Designing an antibody Fv against a phage-associated protein of the BcepMu gp16 family

Target, from Pseudomonadota: MKTEKLRTREQVLSDFKRKGISLASWSKKNGFSPVTVFQVLNGTNSCSRGVGHKIAVTLRIKEGEIVE

Starting Fv, with each chain numbered sequentially: VH: QVQLQESGPGLVKPSETLSLTCTVSGGSISTNLVEWGWIRQPPGKGLEWIGSIFASGRAQYNPSLKSRVTISVDTSKNQFSLKMNSMTAADTAVYYCARLGWVFDPSIGDFLGLNIDYWGQGTLVTVSS VL: QSALTQPPSVSGAPGQRVAISCTGSSANIGAGNYVHWYQQLPRTAPKLLIYGNSKRPSGVPDRFSGSQSGTSASLVITGLQPEDEADYFCQSDDTSTGSTVFGTGTKVTVL

Predicted structure:
Amino acid sequence: MKTEKLRTREQVLSDFKRKGISLASWSKKNGFSPVTVFQVLNGTNSCSRGVGHKIAVTLRIKEGEIVE
Amino acid sequence: QVQLQESGPGLVKPSETLSLTCTVSGGSISTNLVEWGWIRQPPGKGLEWIGSIFASGRAQYNPSLKSRVTISVDTSKNQFSLKMNSMTAADTAVYYCARLGWVFDPSIGDFLGLNIDYWGQGTLVTVSS
Amino acid sequence: QSALTQPPSVSGAPGQRVAISCTGSSANIGAGNYVHWYQQLPRTAPKLLIYGNSKRPSGVPDRFSGSQSGTSASLVITGLQPEDEADYFCQSDDTSTGSTVFGTGTKVTVL
Repeated sequence: MKTEKLRTREQVLSDFKRKGISLASWSKKNGFSPVTVFQVLNGTNSCSRGVGHKIAVTLRIKEGEIVE
Repeated sequence: QVQLQESGPGLVKPSETLSLTCTVSGGSISTNLVEWGWIRQPPGKGLEWIGSIFASGRAQYNPSLKSRVTISVDTSKNQFSLKMNSMTAADTAVYYCARLGWVFDPSIGDFLGLNIDYWGQGTLVTVSS
Repeated sequence: QSALTQPPSVSGAPGQRVAISCTGSSANIGAGNYVHWYQQLPRTAPKLLIYGNSKRPSGVPDRFSGSQSGTSASLVITGLQPEDEADYFCQSDDTSTGSTVFGTGTKVTVL
């Protein structure tokens, strides 16, 4: 079983660039608004609840549980 | 408004190590979505990206220079630095420090890549006996 | 090192149109990576002129325009003026190396 460690926002950006993954395509694949994903990455979304929390957990920058 | 200022020696002997420092003012080196970089320009020639570093200390380097370049950051002094070993006459250039921003365009929902939104004034480094 | 090729120089009389090409590869411009342009006036640091292929920062006149197609980009200056005499550089990210690369540079001369 794979265990993923938390990443920093900088590691997320570096991984996108190194793997050729666009924020737009990642957002679409995961069902998120690209603007909200950007706000999580630039720190203007607190990530404490709601979609921001889900994005932060999905990016592996925050530990937590996603509740549908 | 962010300002960048290079400091260091203007003359380096062949085979020695260049050491430059960039002081950031008017903003924090810990700013999200930026990288702090070094770019050089030989006299009368084009621009070459040397490398860049996040405030966390994660760096990336031009593959052609990677073996002899180290970039570091000191967040407590709001500074970042360049060391380049084994200098030769071909390394004579104006050295710029720069802020590279991860620019987002909401109309396309994506980053436009890194561009340089702030440049230092540049410092000439001559490699000569 | 240069991943993006530009003509070494172009020239025009005042009021004329000049175009500067920037040719890359499938690893940079051809991968869908955006092109940015910098103007470097004599003895000064470069300044951002065009970003995201075609967008102008505040304060850049609309006689400067940019476009991208395939593996190439173009900067066009219409109504050429004496103060446009400068070096111009394109820049894009390179997915194959994870780095950023500049064009070889173009000197614009106003006759």

All structures here are modelled, so every effect on binding is a prediction, not a measurement.

Round 1. Problem: Sort light-chain G98V into one of three bins: predicted stronger binder, weaker binder, or no change. Solution: Stronger binder. In CDR-L3, valine trades glycine's backbone hydrogen bond to target K17 for packing against target K17 and R18, whose long carbon stems probably suit a nonpolar partner. Heavy-chain Q60 also loses its hydrogen bond to K17. This variant becomes the reference, the best design so far.

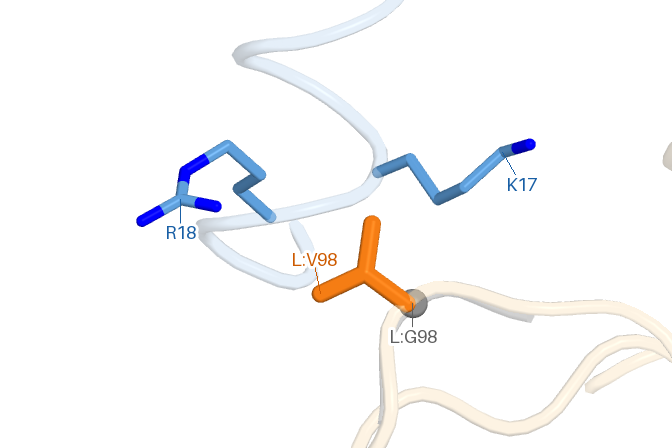
Light-chain G98V beside target K17 and R18, with the old side chain gray, the new one orange and target residues blue. Each close-up shows one of several predicted models, with close polar atoms joined by dashes; some don't hold up in repeat predictions, and the text doesn't count them.

Round 2. Problem: Is heavy-chain Q60D harmful or helpful? Solution: Very helpful, the prediction suggests. This CDR-H2 glutamine has no steady contact in the reference, whereas aspartate forms salt bridges with target K17 and R18, likely rewarding charge complementarity. Neighboring heavy-chain R58 and A59 gain polar contacts too. The reference now includes D60.

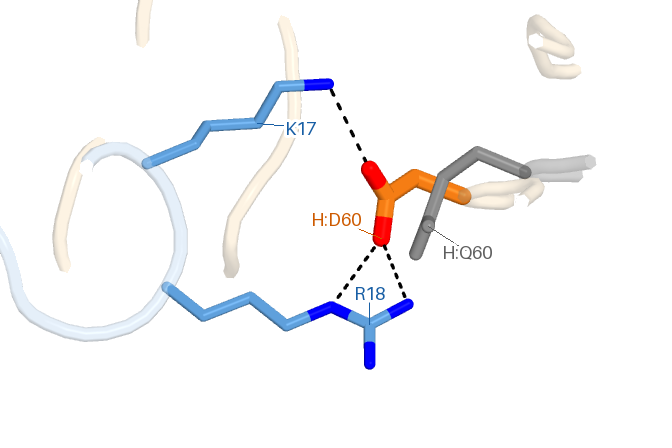
Heavy-chain Q60D with target K17 and R18.

Round 3. Problem: Is binding lost with heavy-chain F104Y, G109W and F111L together? Solution: Yes, predicted binding declines sharply. In the reference, these two CDR-H3 phenylalanines cover target L13, L23, V35, F38 and L41, while the glycine only grazes the surface. The variant has no reliable docked position, and no single mutation can be blamed.

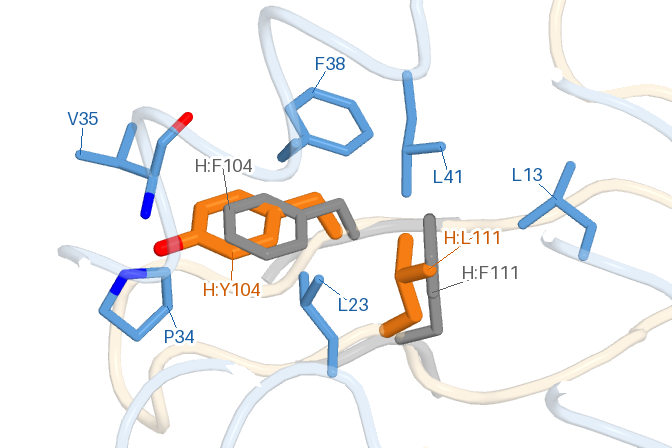
Heavy-chain F104Y and F111L with target L13, L23, P34, V35, F38 and L41.

Round 4. Problem: Is heavy-chain D110S a good or bad idea for binding? Solution: Bad idea; predicted binding drops steeply. The CDR-H3 aspartate hydrogen-bonds to the backbone of target L23 and A24, but serine merely brushes A24. It is probably too short, and lacks the charge, to replace that anchor.

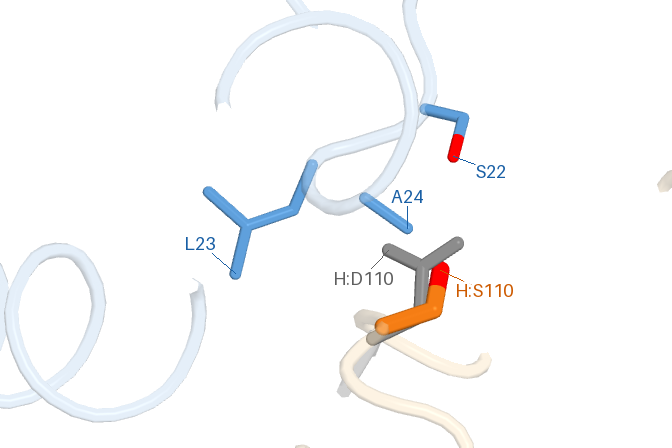
Heavy-chain D110S with target S22, L23 and A24.

Round 5. Problem: How should heavy-chain F54Y, W102V and F111M, combined, rank against the reference? Solution: Below it in predicted binding. Methionine keeps the phenylalanine's partners and adds target F16 and K17, but valine loses target L13 and tyrosine loses target S14. Heavy-chain E35 also switches its salt bridge from target K17 to R18. Methionine's wider reach evidently fails to rescue the combination.

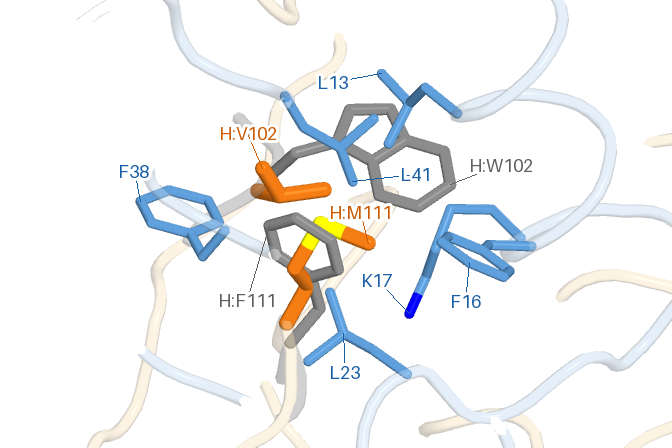
Heavy-chain F111M and W102V with target L13, F16, K17, L23, F38 and L41.

Round 6. Problem: Sort the heavy-chain combination L33Y, R58K and I108V: stronger, weaker, or no change? Solution: A much weaker predicted binder. In CDR-H1, tyrosine gains hydrogen bonds to the backbone of target L41 and N42 but gives up target F38, and heavy-chain N32 loses its bond to N42. Lysine drops arginine's salt bridge to target D15, while heavy-chain position 108 has no steady contact either way. The individual effects remain unresolved.

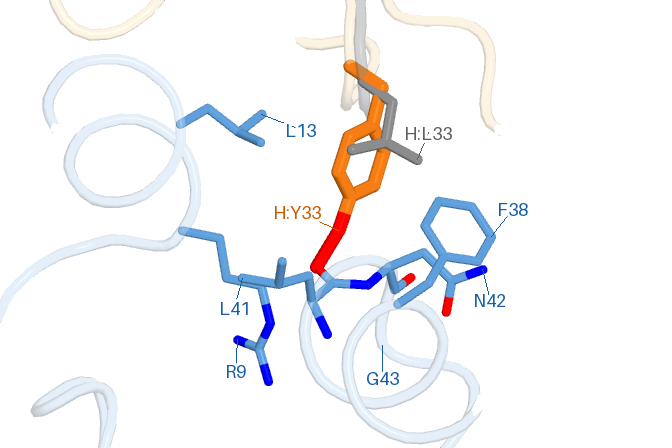
Heavy-chain L33Y with target L13, F38, L41 and N42.

Round 7. Problem: Is heavy-chain F111W harmful or helpful? Solution: Very harmful, by prediction. Tryptophan keeps target L23, F38 and L41 but loses L13, and heavy-chain F104 and D110 both lose their hold on L23. The larger ring seems to unsettle CDR-H3 on this hydrophobic patch.

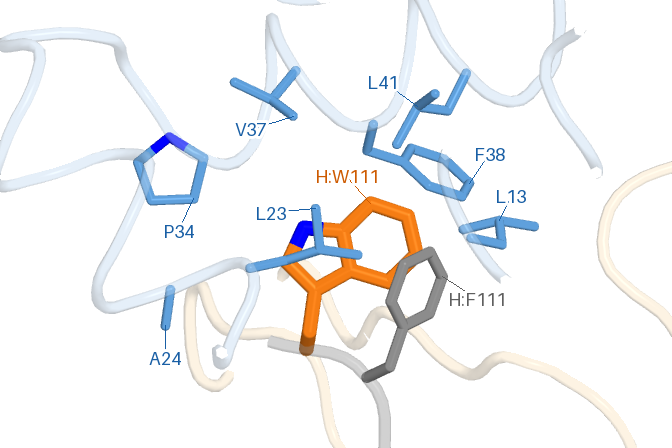
Heavy-chain F111W with target L13, L23, A24, F38 and L41.

Round 8. Problem: Is binding lost with heavy-chain R58S? Solution: No, it is predicted to be preserved. Serine keeps the hydrogen bond to target S14, shedding both the salt bridge to target D15 and a positive charge close to target R18. Attraction and repulsion may roughly cancel. The reference retains R58.

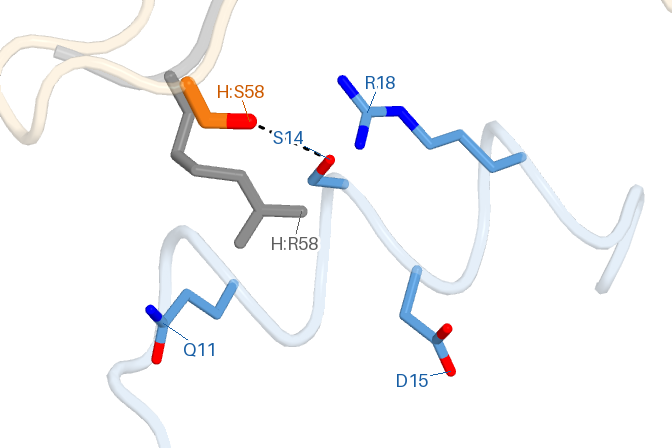
Heavy-chain R58S with target Q11, S14, D15 and R18.

Round 9. Problem: Are heavy-chain R58L and G101R plus light-chain V98G a good or bad idea? Solution: Neither, really; predicted binding holds steady. Leucine swaps arginine's polar contacts for packing on target E10 and Q11, the restored glycine only skims target K17 and R18, and R101 finds no lasting partner. Gains may be masking losses. The reference stands.

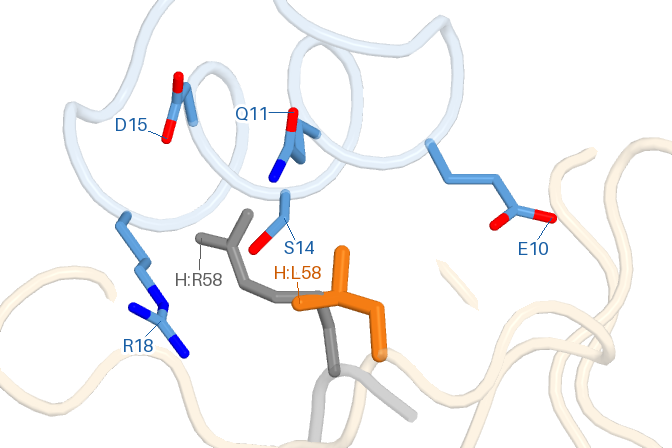
Heavy-chain R58L with target E10, Q11, S14, D15 and R18.

Round 10. Problem: How should heavy-chain F104R rank against the reference? Solution: Far below it in predicted binding. Phenylalanine rests on target L23, V35 and F38; with arginine, the model cannot place the antibody confidently. A charge is presumably costly on such a nonpolar surface.

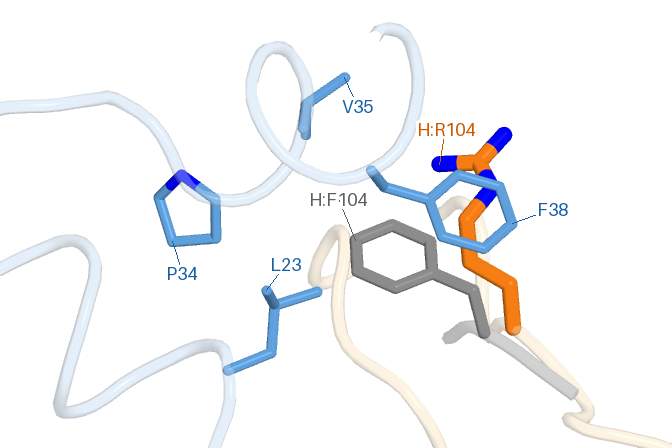
Heavy-chain F104R with target L23, P34, V35 and F38.

Round 11. Problem: Sort the heavy-chain combination D60Q, I108W and D110F: stronger, weaker, or no change? Solution: A much weaker predicted binder. No dependable binding arrangement emerges. I108 has no steady contact to lose, but removing both aspartates, which engage target K17 and R18 and the L23–A24 backbone, is a plausible cause given rounds 2 and 4.

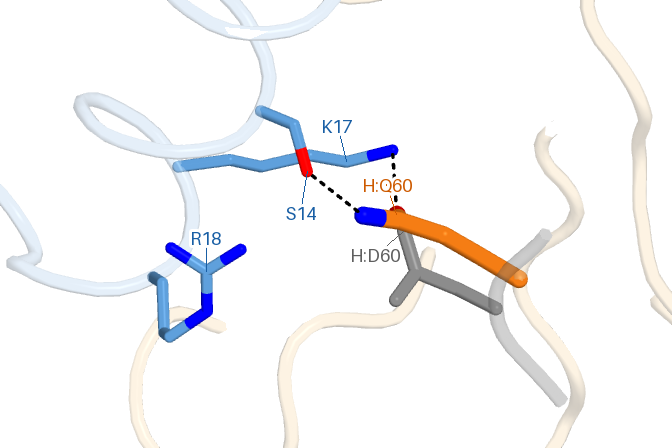
Heavy-chain D60Q with target S14, K17 and R18.

Round 12. Problem: Are heavy-chain S56G and R58L plus light-chain S99A harmful or helpful? Solution: Helpful, the prediction suggests. In CDR-H2, glycine keeps the backbone hydrogen bond to target E10 without serine's side-chain bond. Leucine packs on target Q11, giving up the D15 salt bridge but removing the like charge near R18. Light-chain position 99 has no steady contact before or after. Credit cannot be divided, and all three enter the reference.

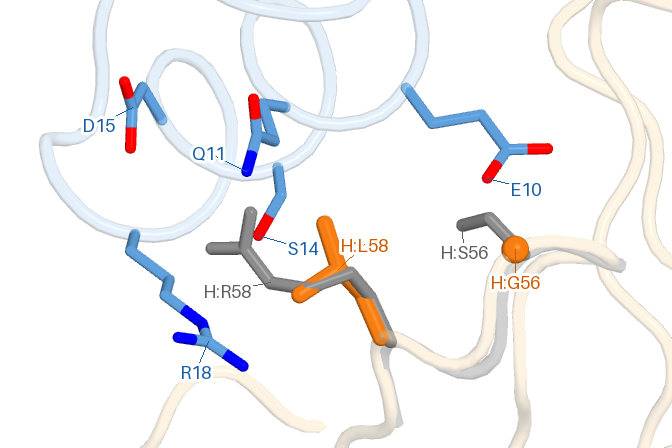
Heavy-chain R58L and S56G with target E10, Q11, S14, D15 and R18.

Round 13. Problem: Is binding lost with heavy-chain F111G? Solution: Yes, predicted binding declines. The ring's packing on target L13, L23, F38 and L41 shrinks to a glancing touch on L23. With round 7, this suggests phenylalanine is a good size here, though the contacts leave unclear why glycine costs less than tryptophan.

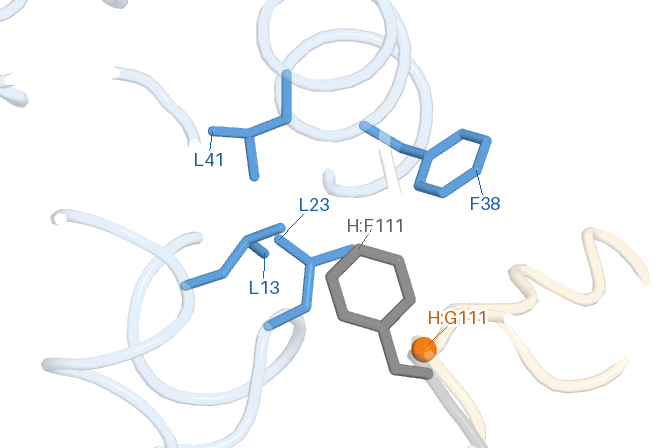
Heavy-chain F111G with target L13, L23, F38 and L41.

Round 14. Problem: Is heavy-chain G109F a good or bad idea for binding? Solution: Bad idea; predicted binding drops. Glycine lightly touches target L23, A24 and P34, while phenylalanine packs on P34 and V35. That added packing does not explain the loss; CDR-H3 may need glycine's backbone flexibility.

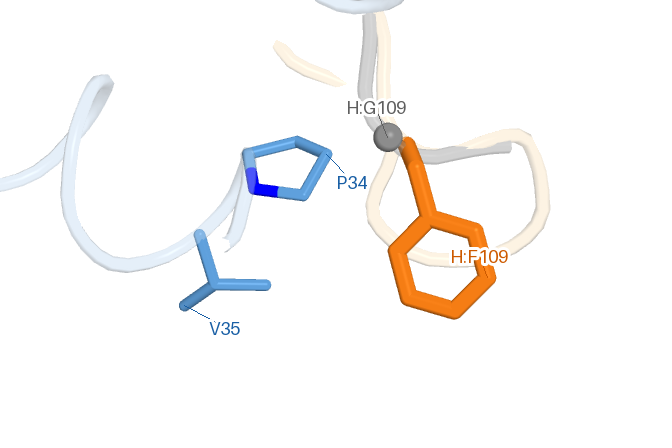
Heavy-chain G109F with target P34 and V35.

Round 15. Problem: How should heavy-chain E35A rank against the reference? Solution: Far below it in predicted binding. Alanine removes the CDR-H1 salt bridge to target K17, and heavy-chain W102 stops packing on that lysine. The glutamate probably both balances K17's charge and holds it in place.

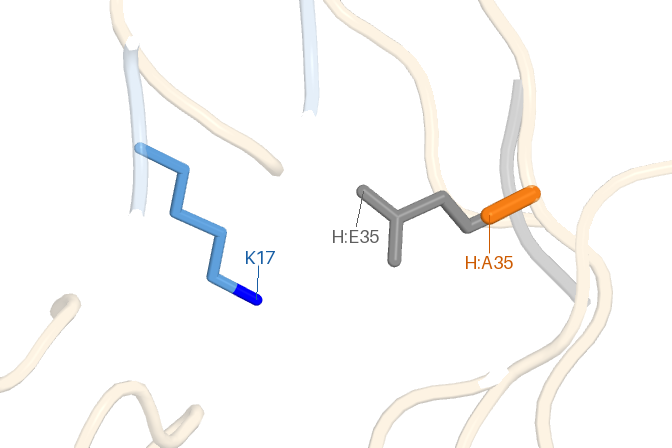
Heavy-chain E35A with target K17.

The best design overall comes from round 12. It carries light-chain G98V and S99A with heavy-chain S56G, R58L and Q60D, and is predicted to bind far better than the start.

Final Fv: VH: QVQLQESGPGLVKPSETLSLTCTVSGGSISTNLVEWGWIRQPPGKGLEWIGSIFAGGLADYNPSLKSRVTISVDTSKNQFSLKMNSMTAADTAVYYCARLGWVFDPSIGDFLGLNIDYWGQGTLVTVSS VL: QSALTQPPSVSGAPGQRVAISCTGSSANIGAGNYVHWYQQLPRTAPKLLIYGNSKRPSGVPDRFSGSQSGTSASLVITGLQPEDEADYFCQSDDTSTVATVFGTGTKVTVL

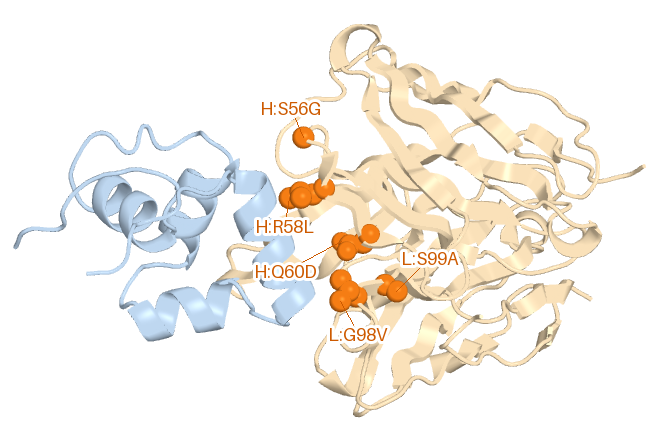
The final complex, with the target pale blue, the binder pale orange and side chains that differ from the start as orange spheres.

The predictions favor meeting target K17 and R18 with acidic side chains, heavy-chain E35 and D60, supported by nonpolar packing from heavy-chain W102 and light-chain V98. On the hydrophobic patch of target L13, L23, V35, F38 and L41, they favor phenylalanines at heavy-chain 104 and 111, with heavy-chain L33 alongside and D110 anchoring the target's L23–A24 backbone. Heavy-chain position 58 appears tolerant and needs no positive charge.

They disfavor removing those acids, placing arginine at heavy-chain 104, greatly shrinking or enlarging F111, and replacing G109 with a bulky ring.